User: The target is the PA2169 family four-helix-bundle protein from Pontixanthobacter gangjinensis.

Target sequence: MTLKSLADTTFDSVKGYRQASEKAISPKLKQTLAQCADKREATLASLNSELGRIGCDQADGTVAGSAHQMWAEITGLFENGDENAVERVEEGEDYIAEKFETVLKNCDFDAQSKQIVQSAFAEIQAGERLSNQLEEQYD

Starting minibinder sequence: SNEAAQQIVETIKSYLDDLEDALDDEDLIDFLIALSDAISGIGQAIIQYAAETGNDDLMDIYNDYMDDDDDDDDSPEAAIEFLEDLIDALQ

In silico complex, binder last:
Amino acid sequence: MTLKSLADTTFDSVKGYRQASEKAISPKLKQTLAQCADKREATLASLNSELGRIGCDQADGTVAGSAHQMWAEITGLFENGDENAVERVEEGEDYIAEKFETVLKNCDFDAQSKQIVQSAFAEIQAGERLSNQLEEQYD
Amino acid sequence: SNEAAQQIVETIKSYLDDLEDALDDEDLIDFLIALSDAISGIGQAIIQYAAETGNDDLMDIYNDYMDDDDDDDDSPEAAIEFLEDLIDALQ
Repeated sequence: MTLKSLADTTFDSVKGYRQASEKAISPKLKQTLAQCADKREATLASLNSELGRIGCDQADGTVAGSAHQMWAEITGLFENGDENAVERVEEGEDYIAEKFETVLKNCDFDAQSKQIVQSAFAEIQAGERLSNQLEEQYD
Repeated sequence: SNEAAQQIVETIKSYLDDLEDALDDEDLIDFLIALSDAISGIGQAIIQYAAETGNDDLMDIYNDYMDDDDDDDDSPEAAIEFLEDLIDALQ
């Protein structure tokens, strides 16, 4: 289920942002990552609402896949400061953004599902841009 | 229809004010947070309005900004231009 796959990937990033916010050393980075988590959680909620409308299971994360692995390891990356974890955030955001873009180009959705995925992609793209800037500033 | 477009325009203008304030403060992180807020606040409304009215220009502006991995899209100037172009297409 393509919509479920997008939602599961989004689920992983919400969890990752929450964990990263808890572990971040810089107070500004903690606040920024918490804001990212809040926005991504809203995006996940909209994807889950659409899954519910079409009679599908709610998101519960990817199984030992690229997205799960990238976000699950993030807390350990703070051991030597914020830099390595911020780089992983950027890598995770690039992955999610590319996945959404590929799915929108190659898969058919009904009109309402497509609008929800397009709106989710917009938030994810904005998050990806923010993560690029974070990586530059914490490098 | 005019009322819906006007409401979207006023919302975009409010977000532009926030972006300009962050740009004046030279805080690029706060700028990108404000941009993320703007996109979250208007994205679905823009998509729905364009679909309901058949406004291809509006969808072209939106898709060009969102789907392109062009490095120019990362700049504050590109983001402000994007929002201004949306306003122009709505009027």

Advisor: All structures and binding effects described here are computed predictions, not laboratory measurements.

User: In the binder, loop residues Asp27 and Asp74 form salt bridges with target Lys28 and Arg129, respectively, and Leu28 in helix 2 rests on target Gln133. Does combining D27A, L28V and D74L leave affinity intact?

Advisor: No, predicted affinity drops sharply, and the variant has no reliable placement on the target. Removing two acidic partners of positively charged target residues may be the cause, though the mutations cannot be judged separately.

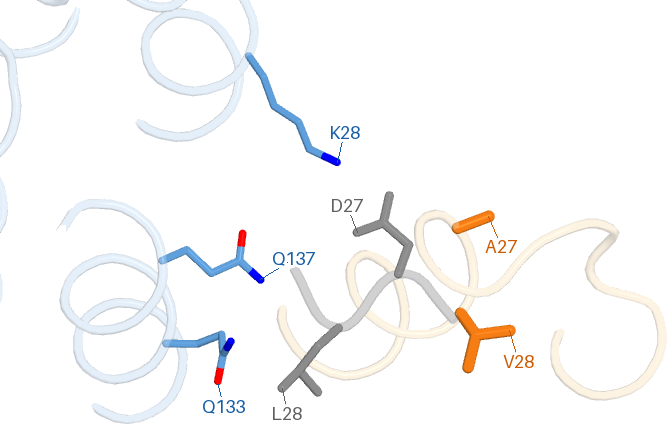
D27A and L28V laid onto the earlier pose near target Lys28, Gln133 and Gln137, with old side chains gray, new ones orange and target residues blue. In every panel, a dashed line is a polar contact in that particular model; the discussion ignores those that don't recur across predictions.

User: Along binder helix 2, Asp37 pairs with target Lys39, Gln44 grazes target Ile116 and Ser119, and Ile47 lies against target Gln115, Gln118 and Ser119. What's the binding verdict on D37H, Q44E and I47Q together?

Advisor: Unfavorable: predicted binding is much weaker than for the starting design. No dependable pose emerges, so the loss of a salt bridge and of nonpolar packing is only a plausible explanation.

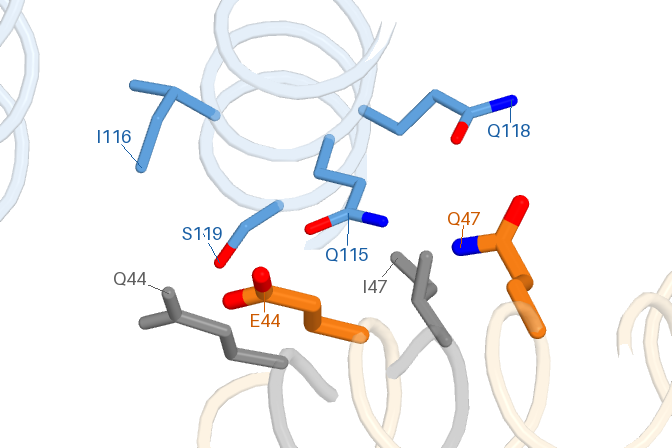
I47Q and Q44E, with target Gln115, Ile116, Gln118 and Ser119.

User: Asp67 in binder helix 3 just reaches target Phe121. Describe how the D67S variant binds compared with the best design so far.

Advisor: It is predicted to bind about as well. The serine brushes target Gln125, and binder Asp73 loses its salt bridge to target Arg129, suggesting that neither this position nor that bridge matters much.

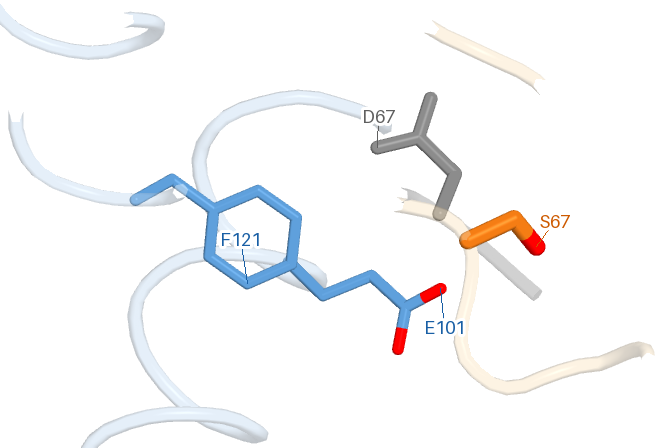
D67S, with target Glu101 and Phe121.

User: Ala51 in binder helix 2 lightly touches target Gln115. Is A51S a neutral change as far as binding goes?

Advisor: Yes, neutral in the prediction. The new hydroxyl hydrogen-bonds to target Gln115, while binder Ile33 loses a backbone hydrogen bond to target Lys39 and binder Asp73 loses its salt bridge. An exposed hydrogen bond may add little because water competes for it.

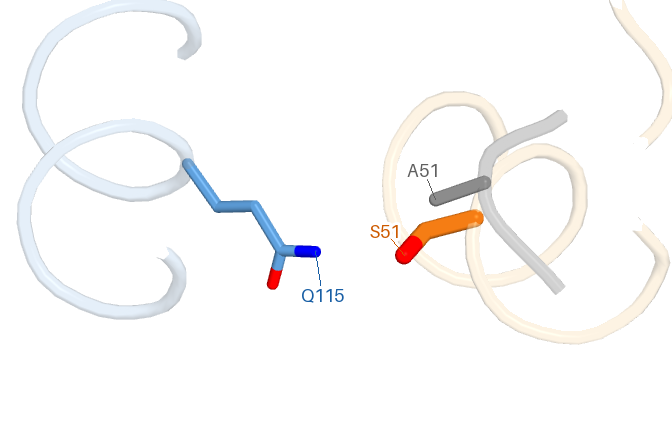
A51S, with target Gln115.

User: Binder Asp30 (helix 2) and Asp73 (loop) form salt bridges with target Lys28 and Arg129, respectively, while Met66 (helix 3) contacts target Ala122 and Gln125. What happens to binding with D30N, M66T and D73A?

Advisor: It is predicted to go down. Thr66 keeps methionine's contacts, but Asn30 and Ala73 only skim their former partners, and binder Tyr65 loses hold of target Arg129. Lost charge pairing is a likely contributor.

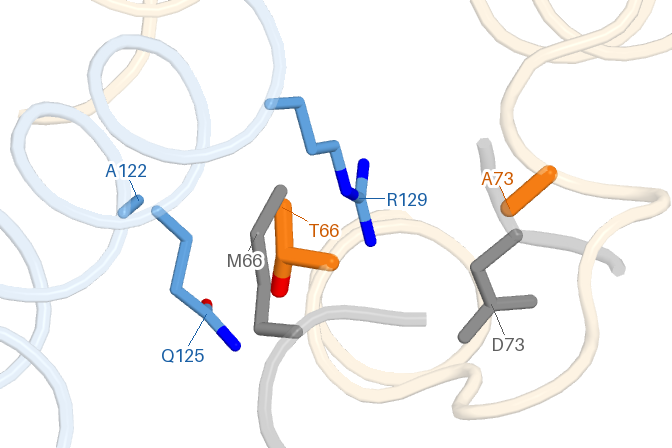
M66T and D73A, with target Ala122, Gln125 and Arg129.

User: Leu32 in binder helix 2 sits against target Leu130 and Gln133. Does L32A leave affinity intact?

Advisor: Yes, computed affinity is essentially intact. Alanine still reaches both residues, while packing elsewhere rearranges with gains and losses. Leucine's bulk appears dispensable here, and the starting design remains the best so far.

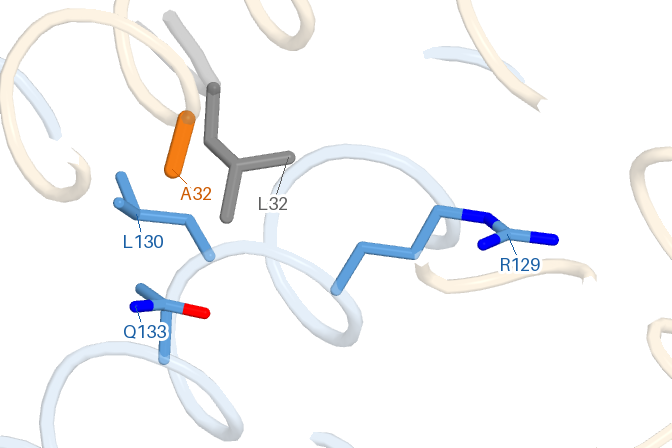
L32A, with target Arg129, Leu130 and Gln133.

User: Ser40 in binder helix 2 makes only faint contact with target Lys39 and Glu123. What's the verdict on S40T?

Advisor: Favorable: much stronger predicted binding, so S40T is carried forward. Threonine nestles against both residues and hydrogen-bonds to Lys39, while binder Ser36 gains a hydrogen bond to the backbone of target Ala126. The added methyl group probably fills space and helps orient the hydroxyl.

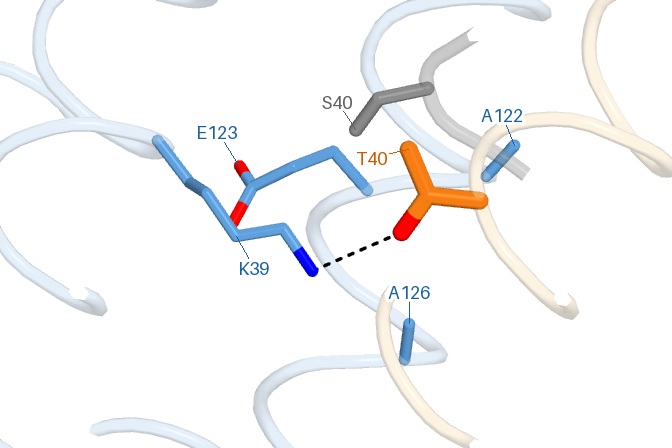
S40T, with target Lys39, Ala122, Glu123 and Ala126.

User: Asn63 in binder helix 3 has no consistent target contact. How does the N63R variant bind compared with the best design so far?

Advisor: It binds much as the S40T design does in the model. Arginine finds no lasting partner either, which probably explains why the added charge makes little difference.

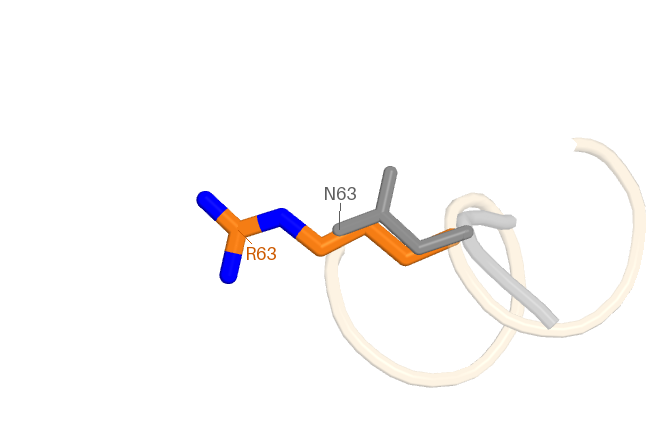
N63R, with no target residue close enough to be drawn.

User: Gln48 in binder helix 2 grazes target Gln115. Is Q48A neutral for binding?

Advisor: Yes, it is predicted to be neutral. Alanine keeps the same marginal contact, so the glutamine amide seems to contribute little.

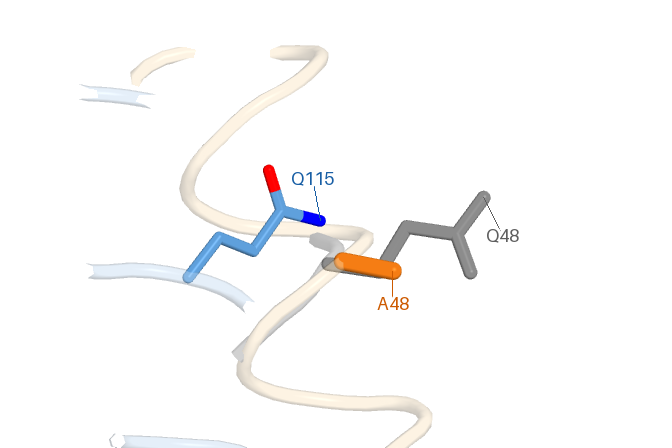
Q48A, with target Gln115.

User: Binder Asp27 pairs with target Lys28, and binder Ala51 brushes target Gln115. Binder Asp74 now hydrogen-bonds to target Gln133 as well as pairing with Arg129. What happens to binding with D27L, A51L and D74S?

Advisor: It is expected to fall steeply. Leu27 has no stable contact, Leu51 and Ser74 touch the target only lightly, and binder Thr40 loses its hydrogen bond to target Lys39. Both variants that remove Asp27 and Asp74 together fare badly, which points toward their salt bridges without isolating either.

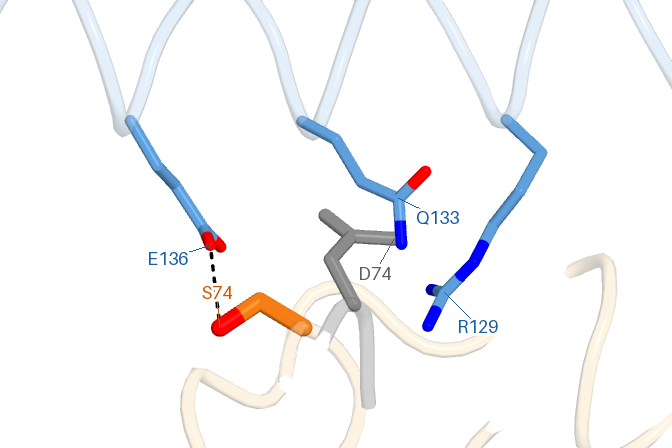
D74S, with the old binder laid onto the new pose near target Arg129, Gln133 and Glu136.

User: Binder Leu32 now rests on target Gln133, and Ile39, also in helix 2, on target Ala126. Binder Asp74 holds target Arg129 and Gln133. Does combining L32M, I39E and D74V leave affinity intact?

Advisor: No, predicted affinity actually increases, and all three mutations join S40T in the best design so far. Met32 spreads across target Leu130, Gln133, Leu134 and Gln137, Glu39 forms a salt bridge with target Arg129, and Val74 leans on target Gln133. Glutamate seems to take over the charge pairing from Asp74, while flexible methionine covers more surface, but the gain belongs to the set.

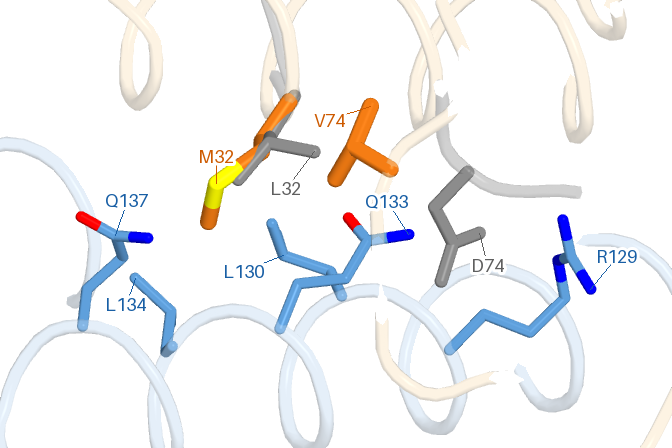
L32M and D74V, with target Arg129, Leu130, Gln133, Leu134 and Gln137.

User: Asp37 in binder helix 2 forms a salt bridge with target Lys39. What's the binding verdict on D37N?

Advisor: Indifferent: no real change is predicted. Asparagine hydrogen-bonds to the same lysine, so a neutral polar partner appears sufficient here.

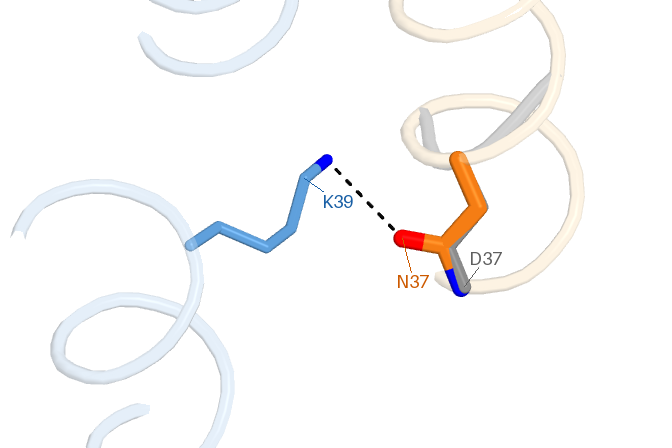
D37N, with target Lys39.

User: Binder Ile29, in helix 2, lies against target Lys28 and Tyr138. Binder Glu39 pairs with target Arg129, and Met66 covers target Gln125, Ala126 and Arg129. Describe how a variant with I29L, E39W and M66L compares with the best design so far.

Advisor: It is predicted to bind more weakly. Leu29 contacts target Lys28 and Leu134, Trp39 only skims the surface, and Leu66 trades methionine's packing for a backbone hydrogen bond to target Arg129. The salt bridges from binder positions 27 and 39 both disappear, plausibly contributing to the decline.

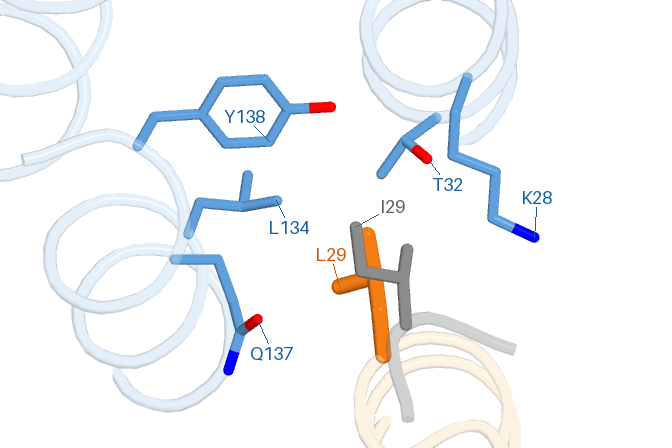
I29L, with target Lys28, Thr32, Leu134, Gln137 and Tyr138.

User: Binder Leu28 just reaches target Gln137, while binder Asp37 and Glu39 pair with target Lys39 and Arg129. Is the combination of L28I, D37R and E39V neutral?

Advisor: No, it is strongly detrimental in the prediction. Ile28 settles against target Gln133 and Gln137, and Val39 against target Ala122, but both salt bridges vanish. Arg37 hardly touches target Gln35 and Lys39, and its positive charge may repel the lysine.

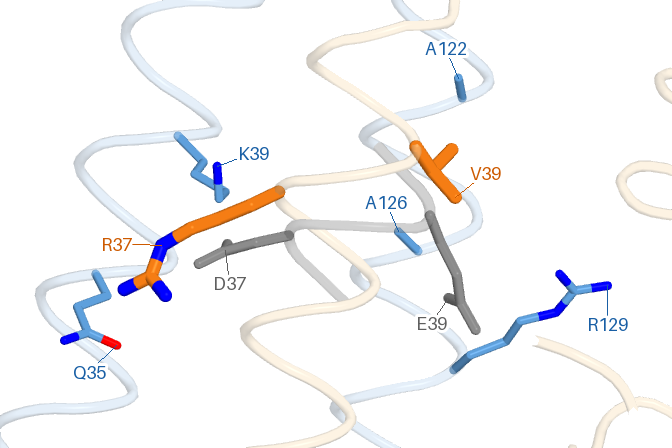
E39V and D37R, with target Gln35, Lys39, Ala122, Ala126 and Arg129.

User: Binder Ile47 now rests on target Gln118, while binder Glu39 and Met66 both engage target Arg129. What happens to binding with E39V, I47Y and M66Y?

Advisor: Modelled binding goes far down, and the pose shifts. Val39 meets target Ala122, Tyr47 meets target Gln115 and Gln118, and Tyr66 meets target Ala122 and Gln125. None holds Arg129, and the bulky rings may also force the helices to sit differently.

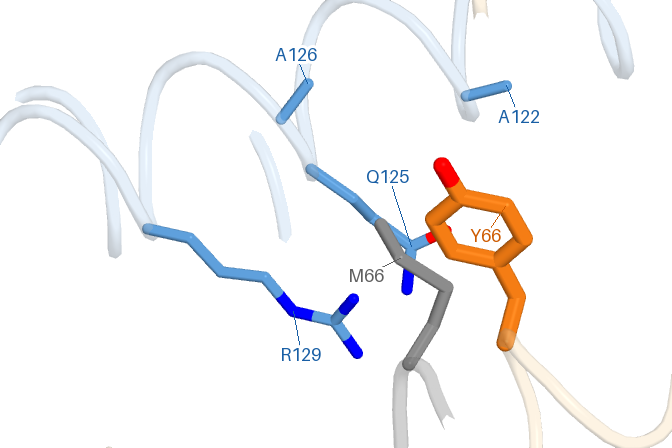
M66Y, with target Ala122, Gln125, Ala126 and Arg129.

User: Leu28 in binder helix 2 has only its slight contact with target Gln137. Does L28V alone leave affinity intact?

Advisor: Yes, predicted affinity holds, and valine touches Gln137 just as lightly. This hints that the aspartate mutations drove the earlier loss with D27A, L28V and D74L, although the surrounding design now differs.

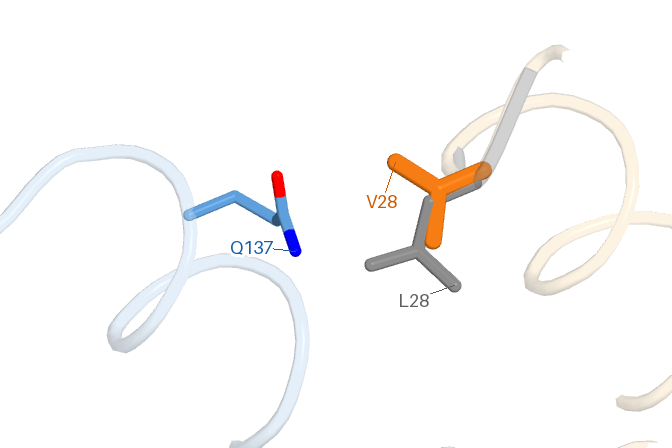
L28V, with target Gln137.

User: Binder Leu28 grazes target Gln137, Met32 spans the patch around target Leu130 and Leu134, and Val74 leans on target Gln133. What's the verdict on L28E, M32L and V74D?

Advisor: Indifferent: computed binding hardly changes. Glu28 hydrogen-bonds to target Gln137, Leu32 retains only target Gln133, and Asp74 hydrogen-bonds to that same glutamine. Reverting positions 32 and 74 without a clear cost suggests that Glu39 supplies much of the earlier gain, though L28E could be compensating.

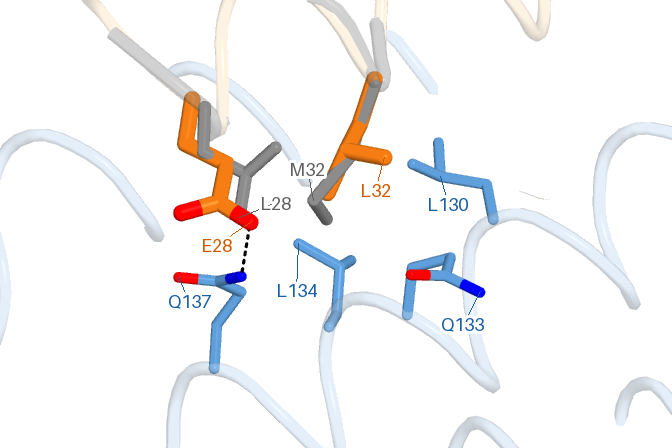
M32L and L28E, with target Leu130, Gln133, Leu134 and Gln137.

User: In binder helix 2, Asp30 and Asp37 pair with target Lys28 and Lys39, and Ile47 contacts target Gln118. How does a variant with D30E, D37E and I47T bind compared with the best design so far?

Advisor: It is predicted to bind about equally well. Glu30 has no lasting contact, Glu37 lies against target Lys39 without a salt bridge, and Thr47 only brushes the target. These lost contacts do not explain the unchanged outcome.

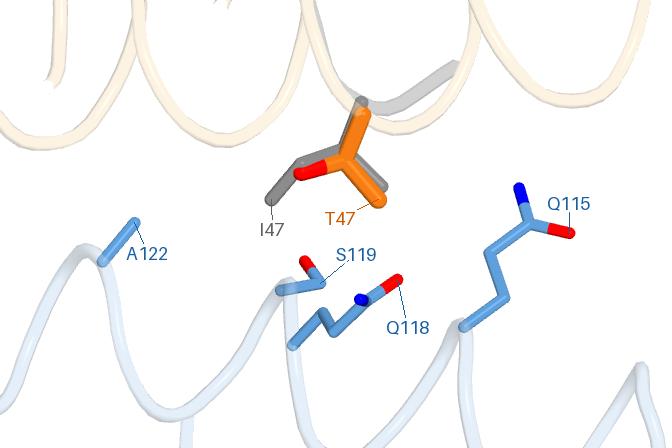
I47T, with target Gln115, Gln118, Ser119 and Ala122.

User: Which design is best overall, and what does this target want from a binder?

Advisor: The best carries L32M, I39E, S40T and D74V. It is predicted to bind far better than the starting design, with a confidently modelled interface.

Final sequence: SNEAAQQIVETIKSYLDDLEDALDDEDLIDFMIALSDAETGIGQAIIQYAAETGNDDLMDIYNDYMDDDDDDDVSPEAAIEFLEDLIDALQ

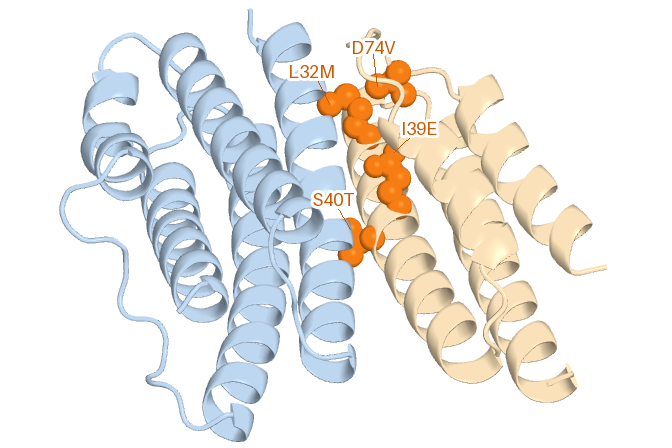
The whole final complex, with the target pale blue, the binder pale orange and the side chains changed by L32M, I39E, S40T and D74V as orange spheres.

The predictions favor an interface carried by binder helix 2, with support from helix 3. The clearest preference is threonine at binder position 40, offering both packing and a hydroxyl to target Lys39. They also favor an acidic partner for target Arg129, supplied by binder Glu39 with Tyr65 and Met66 alongside. Binder Asp27 pairs with target Lys28, Ser36 adds hydrogen bonds, and nonpolar Ile29 and Met32 cover the stretch from target Leu130 to Tyr138, although methionine does not appear essential.

Binder position 37 accepts aspartate, asparagine or glutamate, and positions 28, 48, 51, 63 and 67 tolerate the single mutations tried. The predictions argue against removing Asp27 and Asp74 together, making position 39 hydrophobic once it holds the salt bridge, replacing Met66, or placing arginine or histidine at position 37. Each of those cautions comes from combined mutations, so the individual costs remain uncertain.